Researcher: An aspartate stands out in a leucine-rich loop of our target, the bacterial toxin CcdB.

The target sequence is MAQFDIYKTDLELAPLLLEVQSNLLSGLDTKVVIPLIENKKSTPEQLARLHPIVNIEGTEYIIRTAELGAVPKSLLTNKVSNIEDQYRQKIIDALDFLILGF

The starting nanobody is QVQLQESGGGLVQSGGSLRLSCAASRNIDILNIVGWYRQAPGNQRELVASILGSWFKTYVDSVKGRFTISRDIAENTVYLQMNSLNPEDTAVYYCKGSRYTDTSVNRYWGKGTQVTVSS

Co-folded model of the target and the binder:
Amino acid sequence: MAQFDIYKTDLELAPLLLEVQSNLLSGLDTKVVIPLIENKKSTPEQLARLHPIVNIEGTEYIIRTAELGAVPKSLLTNKVSNIEDQYRQKIIDALDFLILGF
Amino acid sequence: QVQLQESGGGLVQSGGSLRLSCAASRNIDILNIVGWYRQAPGNQRELVASILGSWFKTYVDSVKGRFTISRDIAENTVYLQMNSLNPEDTAVYYCKGSRYTDTSVNRYWGKGTQVTVSS
Repeated sequence: MAQFDIYKTDLELAPLLLEVQSNLLSGLDTKVVIPLIENKKSTPEQLARLHPIVNIEGTEYIIRTAELGAVPKSLLTNKVSNIEDQYRQKIIDALDFLILGF
Repeated sequence: QVQLQESGGGLVQSGGSLRLSCAASRNIDILNIVGWYRQAPGNQRELVASILGSWFKTYVDSVKGRFTISRDIAENTVYLQMNSLNPEDTAVYYCKGSRYTDTSVNRYWGKGTQVTVSS
């Protein structure tokens, strides 16, 4: 359970969830997450700064930053990976763009 | 104990609309994820739309722009609005809900509602 962890959900074809809640707030009953969808060539995504593309175990995903929301922490149990080492700054930049405009 | 009850299916002409409902029995707390599935004769059950919480919605490509999933928290009900229906949408539609607790995931299926789209 750490910031930038990637989780699978219970639904087939449902998005992966990226946890972006600060580790300092790990005691809260909810976590802020961002849904990730596969980058399919039939899905045009042109907002690379707001919705960065990341590679997770060979598959490209779009981080849908503008669609962030809170989920119960109990939903975050099936960890797939953590992407902090490669993508921390990209994700932080996307959140800053969303929230602060810069 | 918890049951999901679909309603709103029926016969409709091509181009028409239907609104399906999936109500959890009693005043149970929020299902964390709800999905609508469909199964046509001879096919596997396939996911059509899902909603995470009350906000993140996913659709398969064949229904994007025509179907809308939504929730009514006050009625504890999830809906599927189906517009511009065509005969390929004919199927039994099922809802599935998942509720996460500290120790388990409880999964519920509805019994299904028939949607038939005539040409």

Modeller: Numbering runs sequentially along each chain, without an antibody scheme. Every structure and binding change here is a computational prediction, not an observation.

Researcher: Binder Trp55, in CDR2, has no known partners, since the starting design lacks a reliable pose. Will p.Trp55Ile let the binder engage the target more strongly?

Modeller: No, less strongly, by prediction. The pose remains uncertain, so contacts cannot explain why.

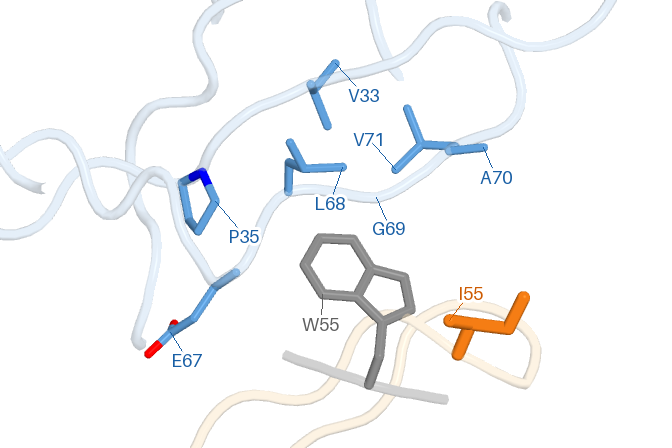
p.Trp55Ile near target Leu68 and Gly69, with old side chain gray, new orange and target residues blue. Only one of the repeated predictions is pictured each time, with dashes for its possible hydrogen bonds; the text counts only contacts that most of the models share.

Researcher: Asn32 in CDR1 and Gly53 in CDR2 also lack known partners. After p.Asn32Leu/p.Gly53Leu, how well does this binder bind?

Modeller: Far better, in the prediction, and this becomes the current lead. A defined pose appears, with both leucines against target Val71 and Leu32 also against target Leu75. Covering that hydrophobic patch probably anchors the binder, though neither mutation can be credited alone.

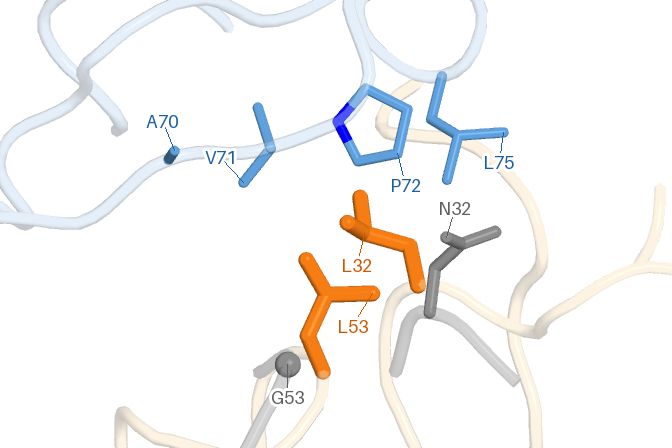
p.Asn32Leu/p.Gly53Leu beside target Val71, Pro72 and Leu75.

Researcher: Trp55 now rests on target Leu68 and Gly69. Predict the consequence of p.Trp55Leu for target engagement.

Modeller: Much weaker predicted engagement, with no dependable pose. Glycine leaves backbone exposed, which a flat indole probably covers better than a branched leucine or isoleucine.

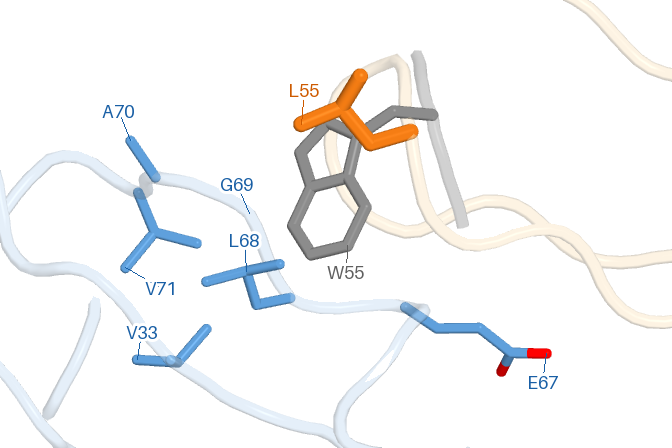
p.Trp55Leu near target Leu68 and Gly69.

Researcher: Ser54 in CDR2 makes no lasting target contact. Will p.Ser54Asp strengthen engagement?

Modeller: Yes, binding is predicted to be stronger, and the current lead takes the mutation. Asp54 makes no lasting contact either, so any benefit may be indirect, perhaps through loop shape.

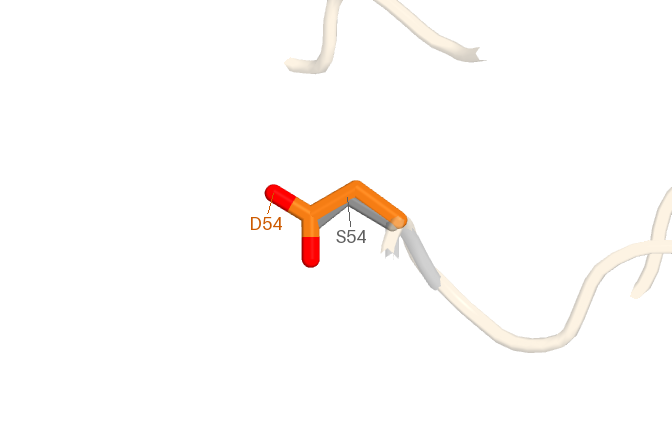
p.Ser54Asp, with no target residue close enough to draw.

Researcher: Thr103 in CDR3 touches target Asp10. How well does the binder do after p.Thr103Ala?

Modeller: About as well as before, by prediction, so Thr103 stays. Alanine still touches Asp10, and binder Thr101 gains a hydrogen bond to target Thr77. The hydroxyl at 103 seems dispensable.

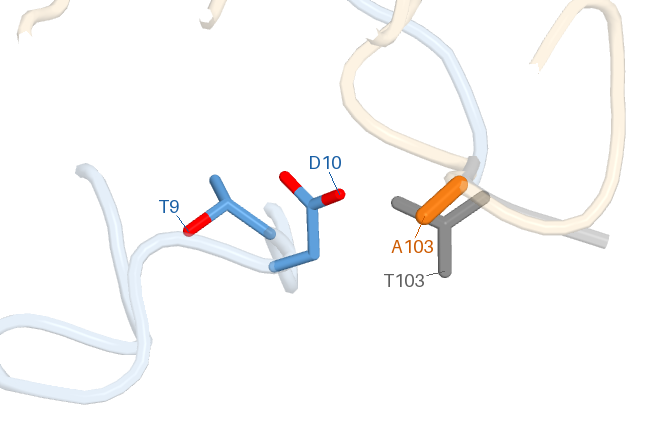
p.Thr103Ala beside target Thr9 and Asp10.

Researcher: Tyr100 in CDR3 lies against target Leu75. What follows from p.Tyr100Gly?

Modeller: Much weaker engagement is expected. Glycine only grazes target Lys8, Leu75, Thr77 and Asn78. Binder Ile33 shifts from target Asp10 to Thr9, while binder Leu52 and Phe56 leave target Leu11. The ring may steady the whole arrangement.

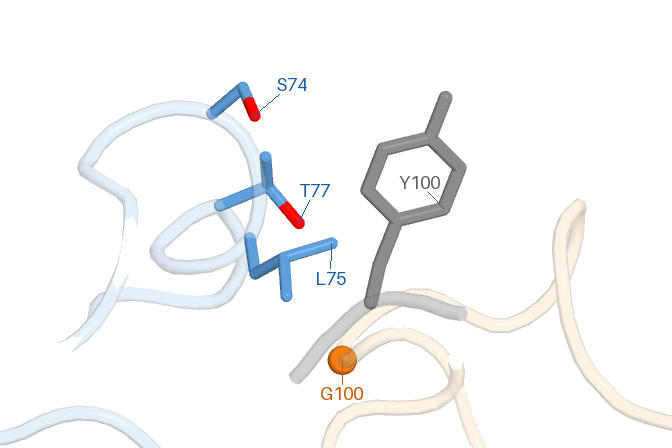
p.Tyr100Gly near target Ser74, Leu75 and Thr77.

Researcher: Neighbouring Arg99 also leans on target Leu75. Will p.Arg99Ser tighten the interaction?

Modeller: No, it is modelled as far weaker. Serine keeps no steady contact. Binder Ile33 again slides to target Thr9, and binder Leu52 and Phe56 lose target Leu11. Phe56 reaches target Pro15 and binder Arg107 reaches target Asp10, apparently without compensating.

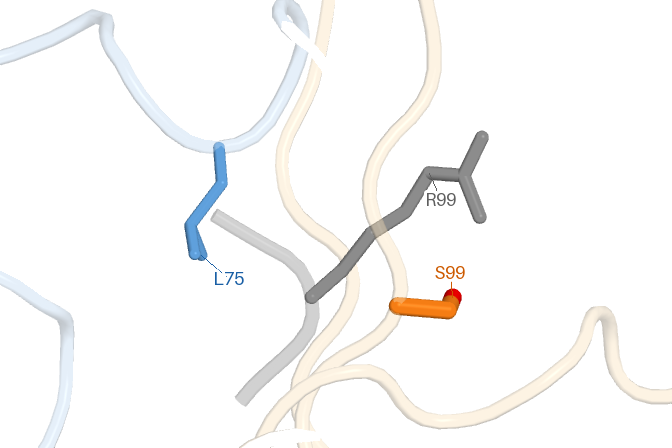
p.Arg99Ser near target Leu75.

Researcher: Leu52 in CDR2 meets target Leu11 and Leu17. After p.Leu52Val, how good is binding?

Modeller: Far poorer, the prediction says, and the pose becomes unreliable. Valine is hydrophobic too, but probably too short to reach those leucines.

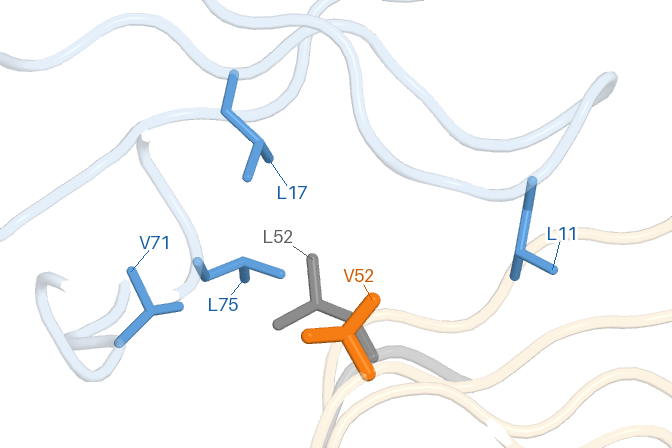
p.Leu52Val near target Leu11 and Leu17.

Researcher: Thr101 in CDR3 touches target Tyr7, Thr9 and Leu76, and hydrogen-bonds to the backbone of Leu75 and Thr77. Predict the effect of p.Thr101Arg.

Modeller: Much weaker computed engagement. Arginine holds no persistent contact, binder Leu52 and Phe56 lose target Leu11, and Phe56 trades target Ala14 for Pro15. A long, charged side chain probably cannot fit where threonine nestles.

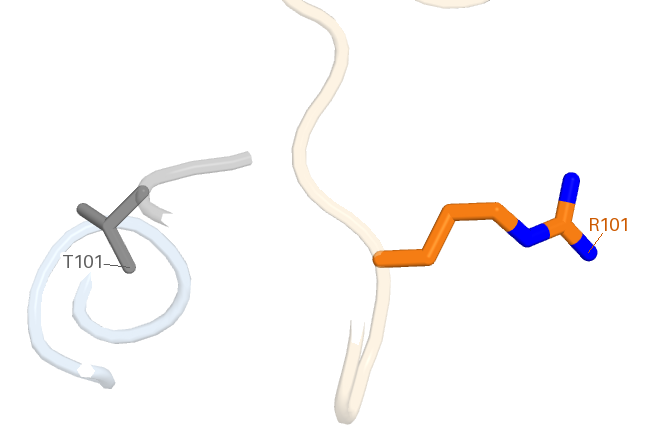
p.Thr101Arg, with the old binder laid onto the new pose and no target residue close enough to draw.

Researcher: Back at Tyr100, against target Leu75, will p.Tyr100Ser give stronger engagement?

Modeller: No, far weaker in the model. Serine still touches Leu75 and hydrogen-bonds to target Thr77, but binder Leu52 loses target Leu11. A hydroxyl seems no substitute for the ring.

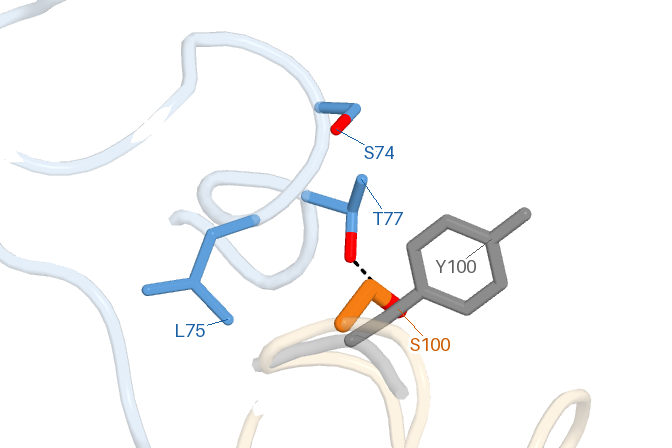
p.Tyr100Ser beside target Ser74, Leu75 and Thr77.

Researcher: Phe56 in CDR2 sits among target Leu11, Ala14, Pro35 and Glu67. How does the binder fare after p.Phe56Gly?

Modeller: Predicted binding is far worse, with no trustworthy pose. Removing the ring probably leaves a largely nonpolar pocket empty.

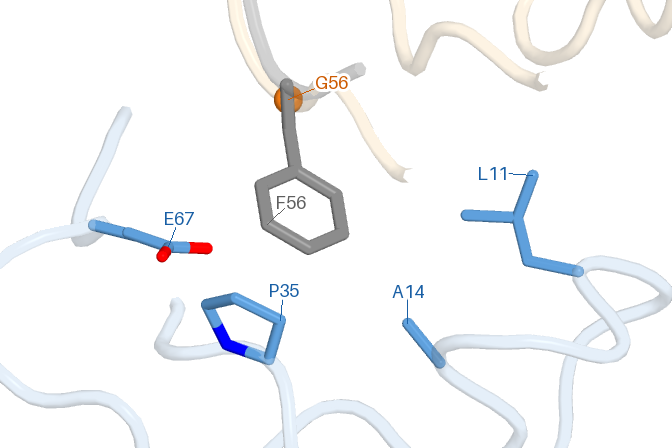
p.Phe56Gly near target Leu11, Ala14, Pro35 and Glu67.

Researcher: What does p.Leu52Gly do to engagement, given that Leu52 meets target Leu11 and Leu17?

Modeller: It is predicted to weaken greatly, and no settled pose emerges. As with valine, the likely cause is lost hydrophobic reach.

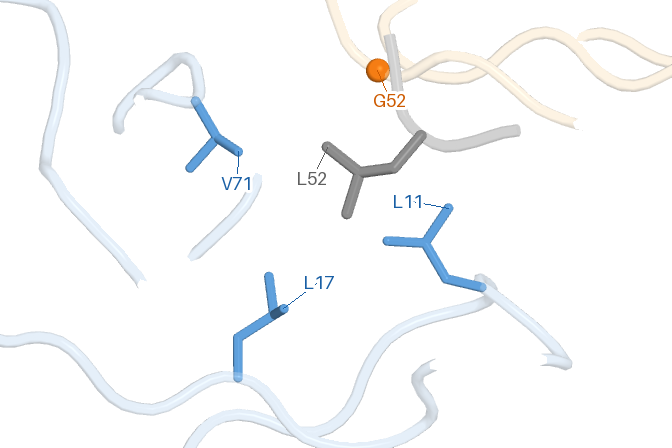
p.Leu52Gly near target Leu11, Leu17 and Val71.

Researcher: Arg99 still leans on target Leu75. Will p.Arg99Glu make the binder engage more strongly?

Modeller: Yes, by prediction, and this becomes the current lead. Glu99 has no steady target contact, while binder Arg107 now touches target Asp10. Serine also produced that contact, so it cannot be the whole explanation. Glutamate may better preserve the loop's shape, since the Leu11 contacts survive here.

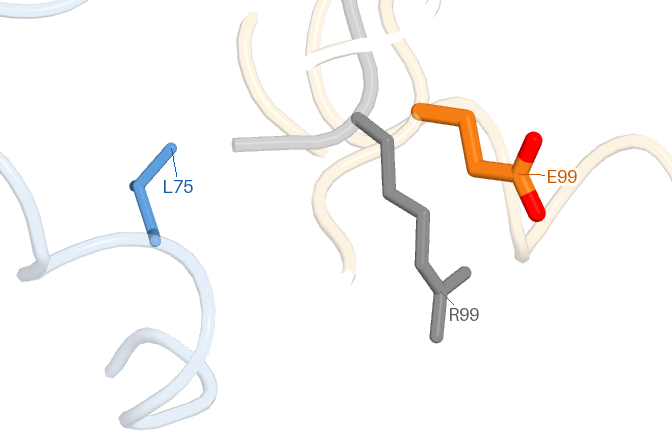
p.Arg99Glu near target Leu75.

Researcher: Phe56 keeps its pocket around target Leu11. Tyr100 now touches target Ser74 and Leu75 and hydrogen-bonds to the Asp10 backbone. After p.Phe56Tyr/p.Tyr100Glu, how well does it bind?

Modeller: Far less well, as modelled. Tyr56 touches target Pro15 and Pro35 and hydrogen-bonds to Glu67, but leaves Leu11 and Ala14. Glu100 keeps the backbone bond and adds one to target Thr77, but leaves Ser74 and Leu75. Binder Tyr37 also loses its bond to target Glu12. New polar contacts seem not to repay lost packing, though either mutation could be responsible.

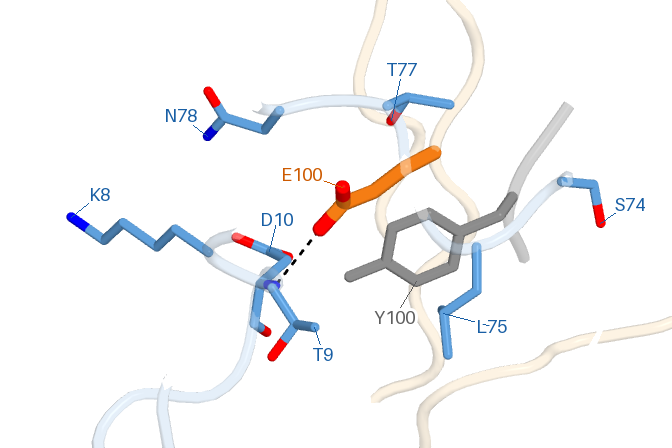
The p.Tyr100Glu half of the pair, near target Asp10, Leu75 and Thr77.

Researcher: Ile33 in CDR1 touches target Asp10 and Leu11, and Ser98 in CDR3 hydrogen-bonds to Asp10. Predict the consequence of p.Ile33Val/p.Ser98Met.

Modeller: Much weaker predicted engagement. Val33 retains only Leu11, and Met98 touches both target residues but loses the hydrogen bond. Binder Tyr37 lets go of target Glu12, and binder Leu52 of Leu11. Lost reach or the missing hydroxyl could each contribute.

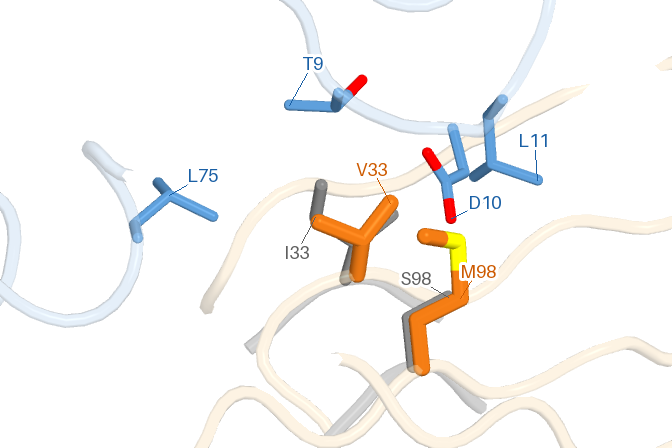
p.Ile33Val/p.Ser98Met beside target Asp10 and Leu11.

Researcher: With Ile33 against target Asp10 and Leu11, will p.Ile33Arg strengthen engagement?

Modeller: No, it is computed to be far weaker, without a credible pose. Despite the nearby acid, this spot probably needs a compact nonpolar group against Leu11.

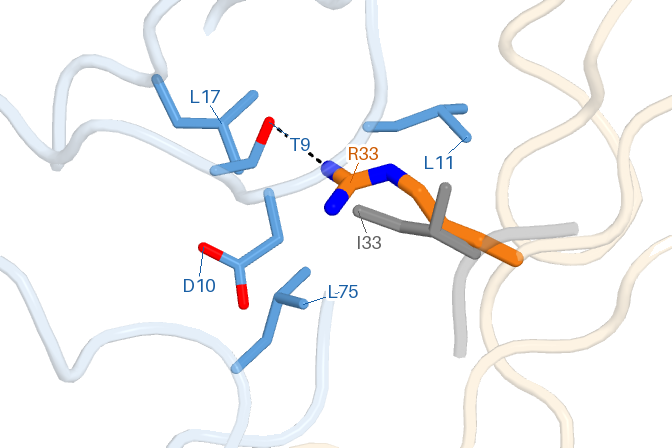
p.Ile33Arg near target Asp10, Leu11 and Leu17.

Researcher: Leu32 now covers target Pro72 and Leu75. How well does it bind after p.Leu32Arg?

Modeller: Less well, by prediction. Arginine touches the same residues, probably through its aliphatic stem, but its charge may suit this greasy surface poorly.

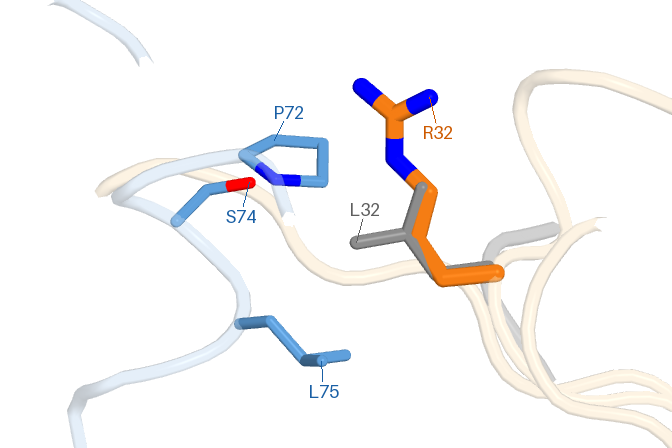
p.Leu32Arg beside target Pro72 and Leu75.

Researcher: Tyr100 bridges the target's Asp10 backbone to Ser74 and Leu75. What would p.Tyr100Ile do?

Modeller: Engagement is expected to fall sharply. Isoleucine moves to target Thr9 and Asn78, with a backbone hydrogen bond to Thr77. Binder Leu32 loses its target patch, although binder Lys96 gains a salt bridge to target Asp10. Hydrophobicity alone apparently cannot replace tyrosine's shape and reach.

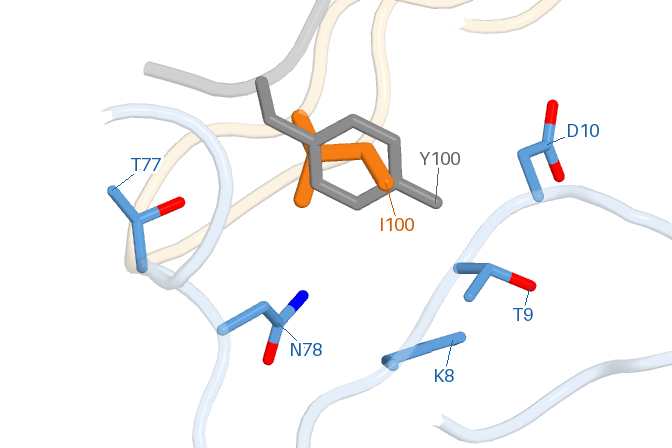
p.Tyr100Ile near target Thr9, Thr77 and Asn78, with the old binder laid onto the new pose.

Researcher: Leu32 remains on target Pro72 and Leu75. Will p.Leu32Phe give stronger engagement?

Modeller: No, about the same in the prediction, so leucine stays. Phenylalanine covers the same residues, while binder Leu52 loses its contact with target Leu75. Either hydrophobic shape seems to fit.

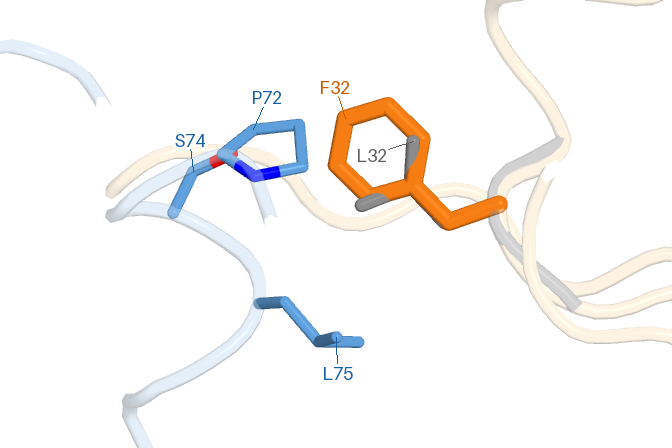
p.Leu32Phe beside target Pro72 and Leu75.

Researcher: Which design comes out best overall?

Modeller: The one carrying p.Asn32Leu/p.Gly53Leu/p.Ser54Asp/p.Arg99Glu, which has a confident modelled interface and is predicted to bind far better than the start.

Its sequence is QVQLQESGGGLVQSGGSLRLSCAASRNIDILLIVGWYRQAPGNQRELVASILLDWFKTYVDSVKGRFTISRDIAENTVYLQMNSLNPEDTAVYYCKGSEYTDTSVNRYWGKGTQVTVSS

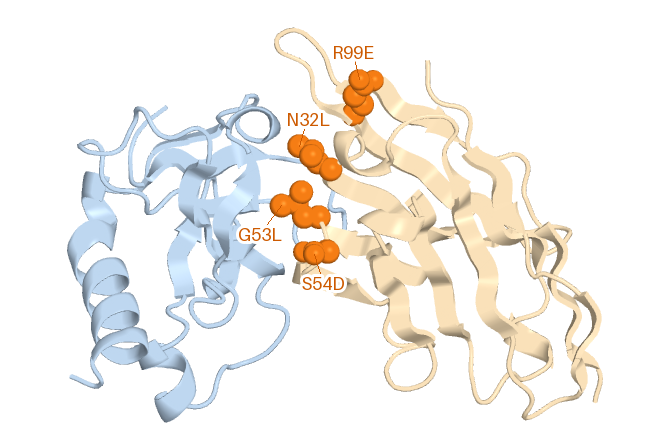
The final complex, with target pale blue, binder pale orange and changed side chains as orange spheres.

Researcher: What does this target want from a binder?

Modeller: The predictions favor hydrophobic cover on two patches. Target Val71, Pro72 and Leu75 take binder Leu53 and either leucine or phenylalanine at 32. Target Leu11 takes binder Ile33, Leu52 and Phe56. Alongside, binder Trp55 lies over target Leu68 and Gly69, and Tyr100 links the target's Asp10 loop to Leu75.

Polar contacts complete the predicted interface: binder Ser98 and Arg107 hold target Asp10, and framework Tyr37 bonds to target Glu12. Acids are favored at binder positions 54 and 99, without steady target contact. The predictions argue against shortening Leu52, giving up the rings at 55, 56 or 100, placing serine at 99, or putting arginine at 32, 33 or 101.